Q: The target is UDP-N-acetylmuramoylalanyl-D-glutamate--2,6-diaminopimelate ligase from Haemophilus influenzae, possibly just one domain of it. Both chains are numbered sequentially, with no antibody scheme.

Target sequence: MKKLTALFNLPELKNDIELHNMVLDSRKVKAGDLFVAIKGHQVDGNQFIDSALHSGASAVVSETELSSEHLTVAFIRNVPVVKYYQLARHLSSLADVFMIRPLKI

Starting nanobody, the first baseline: QVQLQESGGGLVQPGGSLRLSCAASGSISSNSIMGWYRQVPGKERELVATIVGEDSNLFADSARGRFTISRGNAKNTVYLQMNNLKPEDTAVYYCWSFRFGVTGPSTWGQGTQVTVSS

The predicted pose of the binder on its target:
Amino acid sequence: MKKLTALFNLPELKNDIELHNMVLDSRKVKAGDLFVAIKGHQVDGNQFIDSALHSGASAVVSETELSSEHLTVAFIRNVPVVKYYQLARHLSSLADVFMIRPLKI
Amino acid sequence: QVQLQESGGGLVQPGGSLRLSCAASGSISSNSIMGWYRQVPGKERELVATIVGEDSNLFADSARGRFTISRGNAKNTVYLQMNNLKPEDTAVYYCWSFRFGVTGPSTWGQGTQVTVSS
Repeated sequence: MKKLTALFNLPELKNDIELHNMVLDSRKVKAGDLFVAIKGHQVDGNQFIDSALHSGASAVVSETELSSEHLTVAFIRNVPVVKYYQLARHLSSLADVFMIRPLKI
Repeated sequence: QVQLQESGGGLVQPGGSLRLSCAASGSISSNSIMGWYRQVPGKERELVATIVGEDSNLFADSARGRFTISRGNAKNTVYLQMNNLKPEDTAVYYCWSFRFGVTGPSTWGQGTQVTVSS
């Protein structure tokens, strides 16, 4: 079980979110999941964010083309949607961090 | 792109301690994830520890309870304190980070050798 702030530095997030799985296919999202929305060539995964929220995603990370020194987060139906520049290029690193287990007491 | 410079590796007896340092050159965002991978020759790199923000950190099972990770006061330096070292901790340790707002993939240091031997 992974907290959202263990993946992303979100100092303005008032309540941390516990995450069950990291899921890239909106049709496979279950309650408590982190949905990872990647822009494809013909299909933008961001178009499925609404579907993932209806399936019970507790957080979303979505790809953006805008670089930034700071992560931005929007809230849709009280669910944090983290905007992540060049997300597709960082998926393996993000997956590595997500699979490592928390030890902080 | 940020450059990472590791230091603190060396030869240590079993049960000993080492403190690895990773200094980032250039401007580093507080939004960066930083951490440490290690690699035993012939094996893939494995993630050892990460730190996000001031003190949100994670550890691999092999490091749990023996290692701690922290940021320095300037927030552009990360330390890995390794205690109760074992021969199986022998590896090249790489500082690693990825950072929003810059081009390119994750950034890797050049590595520092840690050898735990009698």

A: Everything here is computed, structures and binding outcomes alike; none of these binders has been made or tested.

Q: Take S29Y in CDR1 with S106L in CDR3. Keep or toss, binding-wise?

A: Toss; binding is predicted to worsen, so the baseline stays. In the baseline model, S29 hydrogen-bonds to the backbone of the target's E69, and S106 hydrogen-bonds to the target's S93. Neither new side chain can be placed with confidence. Leucine cannot form a hydrogen bond through its side chain, which may be part of the loss, but the two mutations are not separated.

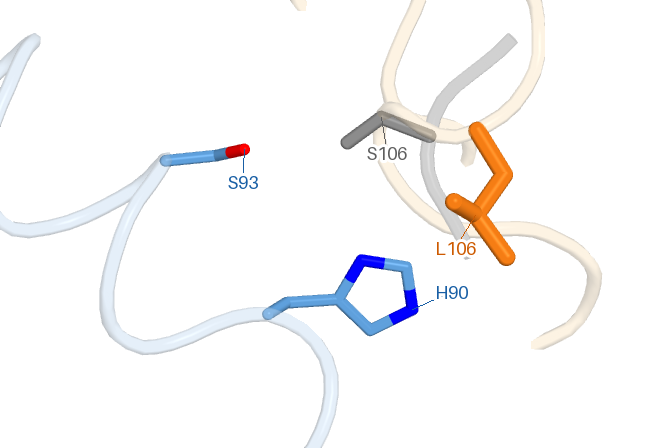
S106L beside the target's H90 and S93, with the mutant laid onto the earlier design's pose; old side chain gray, new one orange, target residues blue. Here and below, any dashes link polar atoms that lie close in one sampled model; the description keeps to bonds found in a majority of the models.

Q: I need a binder at least as good as the baseline. Does the S56L mutant, changed in CDR2, clear that bar?

A: No, it is predicted to fall short, and the baseline stands. S56 only grazes the target's T5 and A6, and the model gives no dependable position for L56. Leucine is much larger than serine, so crowding is a plausible cause.

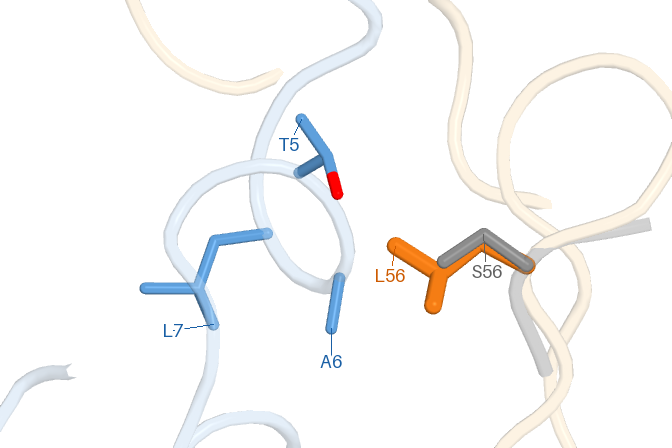
S56L near the target's T5, A6 and L7, with the mutant laid onto the earlier design's pose.

Q: True or false: the mutant with N31R in CDR1 and R99E in CDR3 binds the target less tightly than the baseline does.

A: True, by prediction; the baseline is unchanged. N31 hydrogen-bonds to the target's N9 and to the backbone of its E69, and rests against H70. R99 forms a salt bridge with E69. The mutant's own contacts are too uncertain to read. R99E would put a negative charge where a positive one met E69, so repulsion is a likely contributor, though N31R may matter too.

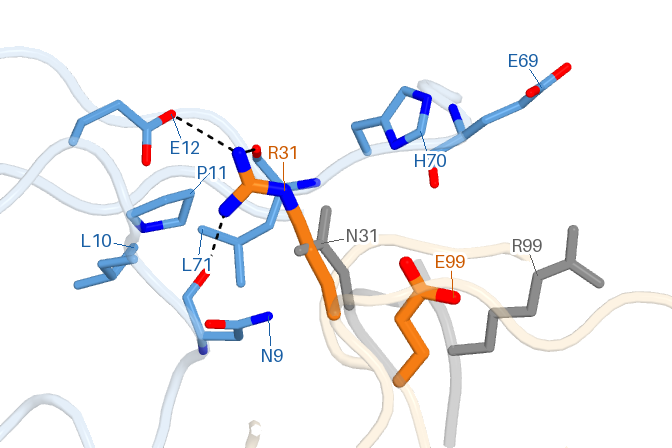
N31R and R99E with the target's N9, E69, H70 and neighboring residues.

Q: Is G53H in CDR2, together with G104Y in CDR3, expected to be affinity-enhancing or affinity-reducing?

A: Expected to be reducing, so the baseline holds. Both glycines touch the target only lightly: G53 at N9, G104 at Q86 and H90. Neither replacement settles into a reliable modelled position. Each adds a bulky ring where there was no side chain, and lack of room may explain the drop; which mutation matters more is unknown.

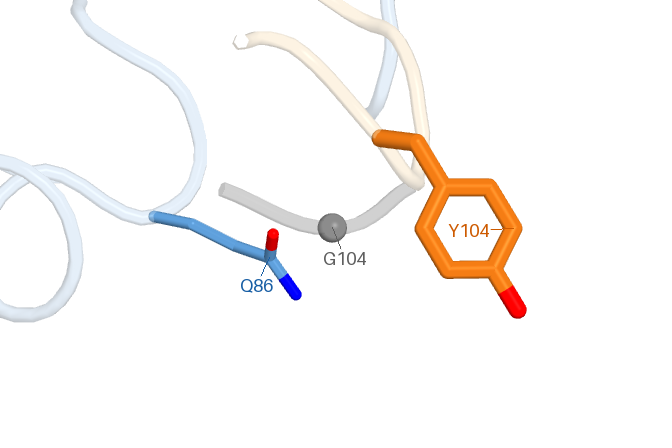
G104Y next to the target's Q86.

Q: Does pairing L58Y in CDR2 with G101T in CDR3 leave binding unchanged?

A: No, predicted binding goes down, and the baseline remains. L58 nestles among the target's K2, A6, I100 and P102, while G101 makes slight contact with S67, S68 and Y85. Where Y58 and T101 would sit is unclear. Both are larger than what they replace, so poor fit is possible, but the pair cannot be untangled.

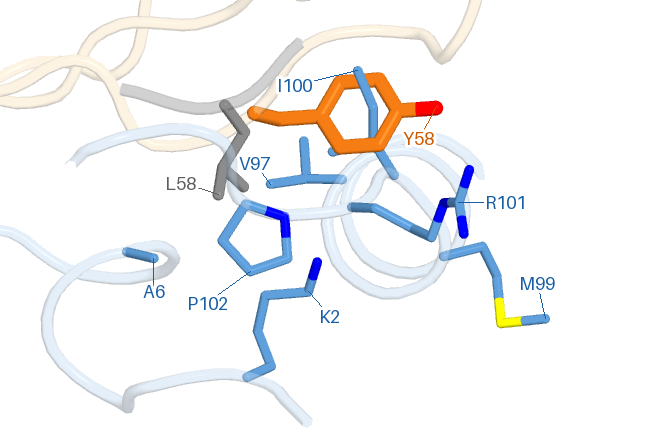
L58Y among the target's K2, A6, I100, P102 and nearby residues, with the mutant laid onto the earlier design's pose.

Q: F100K, in CDR3: keep or toss, binding-wise?

A: Toss; the mutant is predicted to bind worse than the baseline, which stays. F100 lies against the target's L71 and Y84. No trustworthy contacts emerge for K100. Trading an aromatic ring for a charged chain probably sacrifices that nonpolar packing.

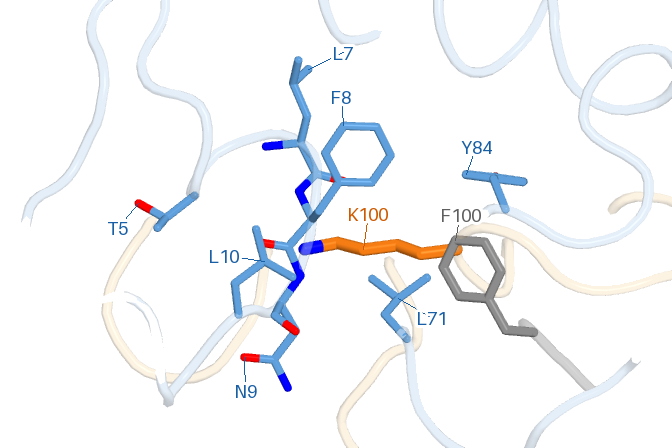
F100K with the target's T5, L7, F8, N9, L71 and Y84, the mutant laid onto the earlier design's pose.

Q: The bar is still the baseline. Does the mutant with F98R and G104I, both in CDR3, clear it?

A: No, it is expected to fall short, leaving the baseline in place. F98 packs against the target's Y84, H90 and S93, and G104 brushes Q86 and H90. The model cannot position either replacement firmly. Losing the aromatic ring at 98 may hurt, though G104I changes at the same time.

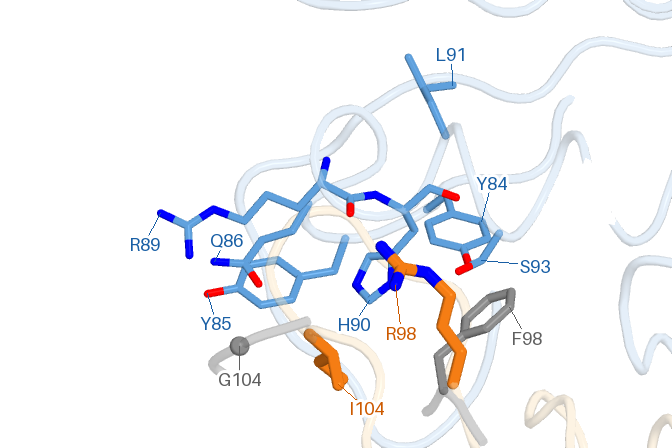
F98R and G104I near the target's Y84, Q86, H90 and S93, with the mutant laid onto the earlier design's pose.

Q: True or false: the T103R mutant, changed in CDR3, binds less tightly than the baseline does.

A: True, it is predicted to bind less tightly, and the baseline is kept. T103 makes only marginal contact with the target's Y85 and Q86, and R103 has no well-defined place in the model. So little contact at the outset does not explain the loss.

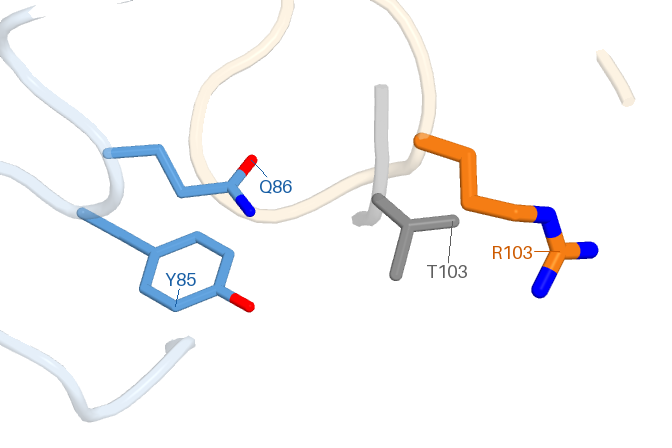
T103R beside the target's Y85 and Q86.

Q: Is S56D, back in CDR2, expected to be affinity-enhancing or affinity-reducing?

A: Expected to be reducing; the baseline carries on. S56 sits lightly against the target's T5 and A6, and D56 cannot be placed reliably. Aspartate, like the leucine tried here earlier, is larger than serine, so this spot may simply favor a small side chain.

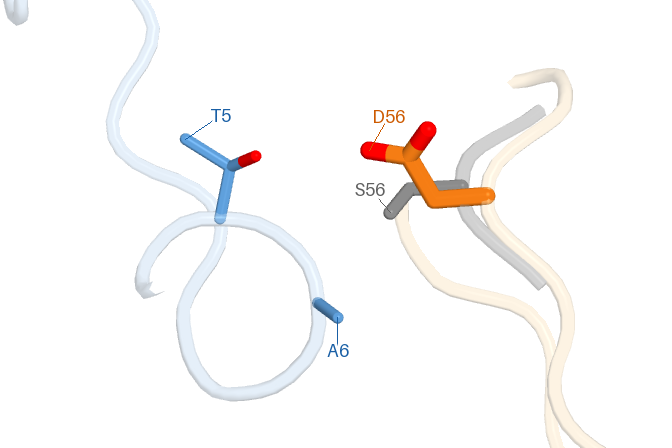
S56D near the target's T5 and A6.

Q: Does combining L58E in CDR2 with F100K in CDR3 leave binding unchanged?

A: No, predicted binding goes up, by a large margin, and this mutant becomes the baseline. L58 had packed on the target's K2, A6, I100 and P102; E58 forms a salt bridge with K2 and packs on I100, R101 and P102. F100 had packed on L71 and Y84. The binder shifts in the model, and K100 now hydrogen-bonds to the backbone of T5, packs on L7, F8 and N9, and pairs backbone to backbone with N9.

The shift also brings I33 onto V97, V102 onto E69, and T103 into a hydrogen bond with the backbone of S68. It costs the S30 backbone bond to N9, the N31 bond to E69, and V52's packing on F8. The opposite charges of E58 and K2 offer a sensible reason for the gain. F100K alone was predicted to hurt the starting design, so it is not sufficient by itself; L58E alone remains untested.

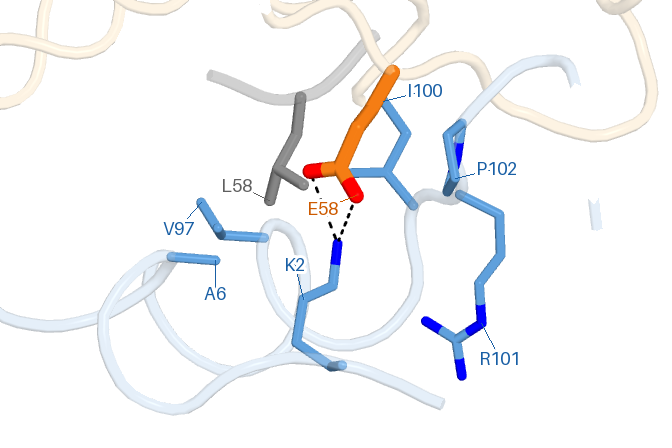
L58E with the target's K2, A6, V97, I100, R101 and P102.

Q: On this new baseline, N31Y in CDR1 plus T50L in CDR2: keep or toss, binding-wise?

A: Toss; binding is predicted to worsen greatly, and the baseline stays. N31 still hydrogen-bonds to the target's N9 and packs on it, while T50 barely reaches I100. Neither Y31 nor L50 gets a confident position. Tyrosine may not replace the asparagine's fit against N9, but T50L could equally be responsible.

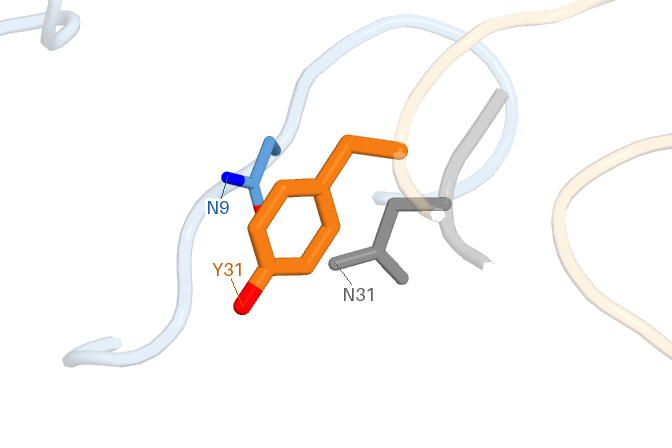
N31Y beside the target's N9.

Q: Does the mutant with E58T in CDR2 and W96F in CDR3 clear the baseline's bar?

A: No, it is predicted to fall far short, so the baseline stands. E58 holds the salt bridge with the target's K2 and packs on I100, R101 and P102; W96 packs on V97. The replacements' contacts cannot be trusted. Threonine has no charge to offer K2, a likely part of the damage, but the smaller ring of W96F may contribute as well.

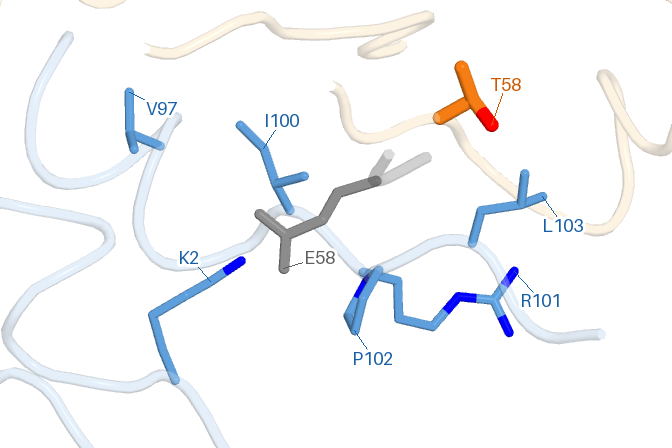
E58T near the target's K2, I100, R101 and P102.

Q: True or false: the mutant with F98M and G104S, both in CDR3, binds less tightly than the baseline does.

A: True, and by a large predicted margin; the baseline is retained. After the earlier shift, F98 packs on the target's S93 and L94, and the backbone of G104 hydrogen-bonds to H90. The mutant's side chains have no dependable placement. Methionine is greasy but not aromatic, so the ring itself may matter at 98; the effect of G104S cannot be separated from it.

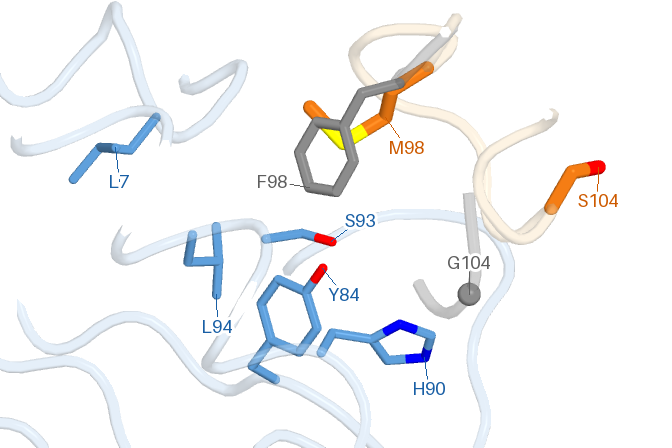
F98M and G104S near the target's L7, Y84, H90, S93 and L94, with the mutant laid onto the earlier design's pose.

Q: Is S106E, in CDR3, expected to be affinity-enhancing or affinity-reducing?

A: Expected to be enhancing, and the mutant becomes the baseline. In the shifted pose, S106 merely skims the target's S93. E106 hydrogen-bonds to both H90 and S93 and packs on H90. Its longer, charged side chain plausibly suits these polar partners, and since this is a lone mutation, the predicted gain belongs to it.

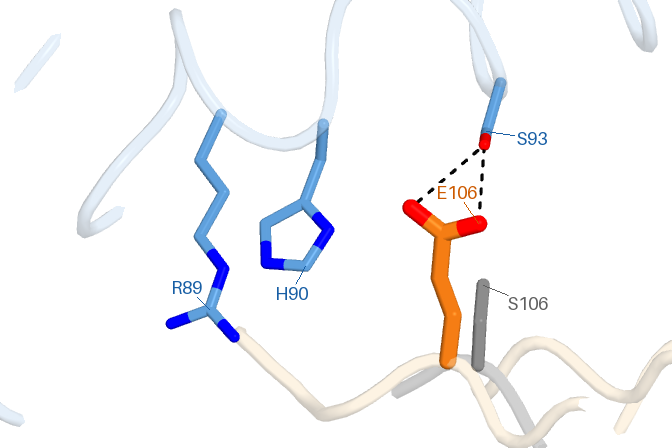
S106E with the target's R89, H90 and S93.

Q: Does V102P with T103R, neighbors in CDR3, leave binding unchanged?

A: No, predicted binding goes up, and the baseline now carries both. V102 had packed on the target's E69 alone; P102 reaches E69, H70 and L71. T103 had hydrogen-bonded to the backbone of S68 and packed on Y85; R103 instead hydrogen-bonds to S67 and packs on it. N31 loses its packing on N9, and F98 its packing on S93. The wider contact at 102 may outweigh those losses. T103R was predicted to hurt the starting design, but that was in a different pose, so the credit stays shared.

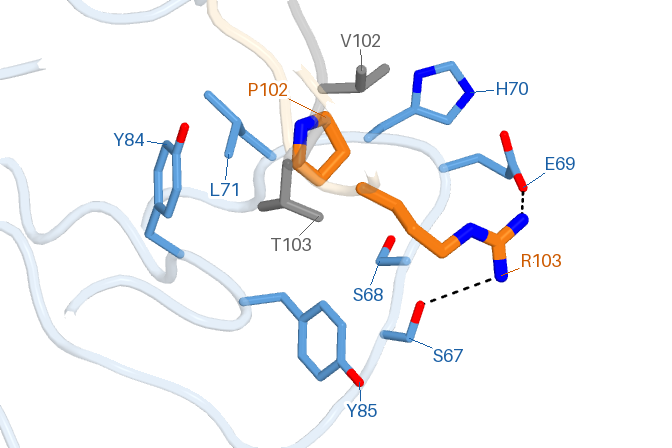
V102P and T103R with the target's S67, S68, E69, H70, L71 and Y85.

Q: N31I, in CDR1: keep or toss, binding-wise?

A: Toss; binding is predicted to be far worse, and the baseline stays. N31 now just brushes the target's N9, and I31 keeps no lasting contact. Elsewhere T50 gains packing on I100, and W96 and F98 on V97, while Y37 stops packing on D96 and L47 loses both D96 and V97. Isoleucine lacks asparagine's polarity, but so faint a contact hardly accounts for so large a drop.

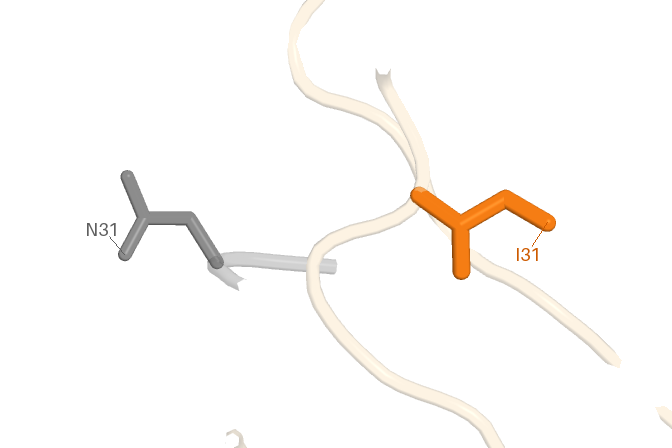
N31I, with the old binder laid onto the new pose; no target residue is close enough to be drawn.

Q: Does the mutant with N31S in CDR1 and G101I in CDR3 clear the baseline's bar?

A: No, it is predicted to fall far short, and the baseline is unchanged. N31 lightly touches the target's N9, and G101 makes a hydrogen bond from its backbone to Y84. Neither new residue can be located with confidence. Isoleucine's bulk might disturb the close approach at 101, though N31S could also be to blame.

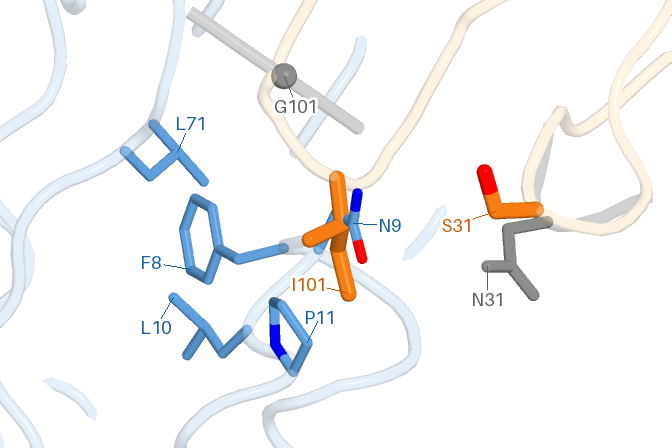
N31S and G101I near the target's F8, N9 and L71, with the mutant laid onto the earlier design's pose.

Q: True or false: the mutant with N57T in CDR2 and R99K in CDR3 binds less tightly than the baseline does.

A: False; binding is predicted to be roughly equal, and the baseline is kept. N57 skirts the target's P102 and L103, and T57 still skirts P102. R99, which no longer has its original salt bridge with E69, barely meets N9, and K99 does the same. Both swaps are mild, with the positive charge preserved at 99, and little contact was at stake.

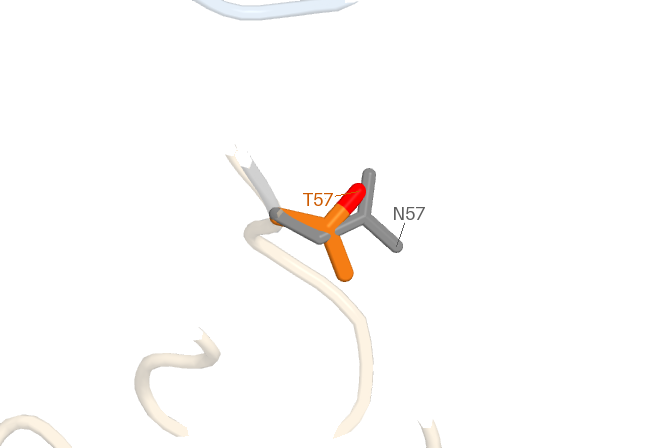
N57T in CDR2; no target residue is close enough to be drawn.

Q: Is F98L with R103L, both in CDR3, expected to be affinity-enhancing or affinity-reducing?

A: Expected to be reducing, so the baseline stays. F98 packs on the target's L94, whereas L98 only grazes Y84 and L94. R103 had hydrogen-bonded to S67 and packed on it; L103 holds no steady contact. N31 regains packing on N9, evidently not enough to compensate. Leucine's side chain cannot hydrogen-bond to S67, a probable factor alongside the lost ring at 98.

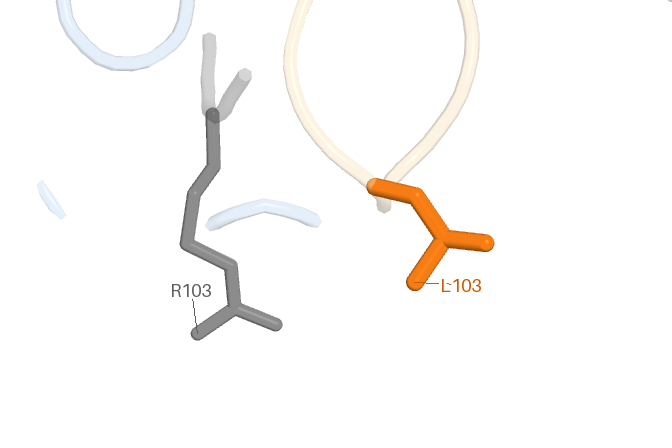
R103L, with the old binder laid onto the new pose; no target residue is close enough to be drawn.

Q: Which design ends up as the overall best?

A: The mutant that brought in V102P and T103R, which also carries L58E, F100K and S106E. It is predicted to bind far better than the starting design, through a confidently modelled interface.

Final sequence: QVQLQESGGGLVQPGGSLRLSCAASGSISSNSIMGWYRQVPGKERELVATIVGEDSNEFADSARGRFTISRGNAKNTVYLQMNNLKPEDTAVYYCWSFRKGPRGPETWGQGTQVTVSS

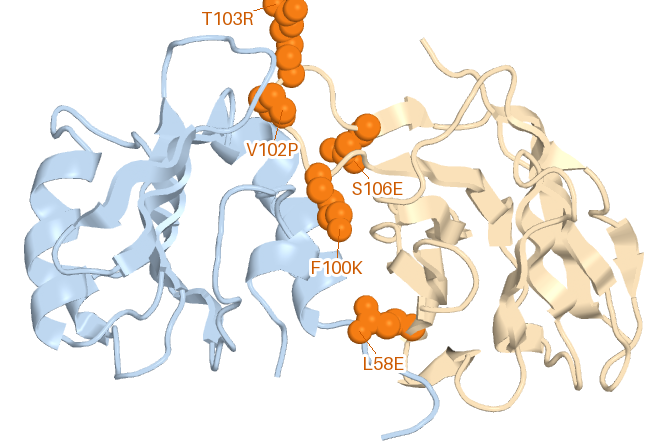
The whole final complex, target pale blue and binder pale orange, with the side chains that differ from the start as orange spheres.

Q: So what does this target want from a binder?

A: The predictions favor charge matched to charge at the target's K2. An acid at 58 supplies it while still packing on I100, R101 and P102; tyrosine and threonine there came with losses, though always beside a second mutation. Lysine at 100 is favored only in the shifted pose, where it reaches T5, L7, F8 and N9.

Around H90 and S93, position 106 wants a side chain that can hydrogen-bond, and glutamate is the clearest single gain. Proline at 102 and arginine at 103 look good together against the stretch from S67 to L71, but their shares are unknown.

Position 98 seems to want its aromatic ring: arginine, methionine and leucine all accompanied losses, each with a partner mutation. The framework helps too, with Y37 and L47 on D96, and R64 on P102 and L103. F59 in CDR2 adds a backbone pairing with R101.

As for what to avoid, larger side chains at S56 are predicted to hurt, and replacing G101 or G104 is risky, though those mutations were never tried alone. N31 is best left as asparagine: every replacement tried was predicted to lose, isoleucine even by itself, for reasons its slight contacts do not reveal. Positions 57 and 99 appear tolerant of mild swaps in the final pose. The broader lesson is that a side chain's value depends on the pose around it, so a mutation that fails in one baseline may deserve another look in the next.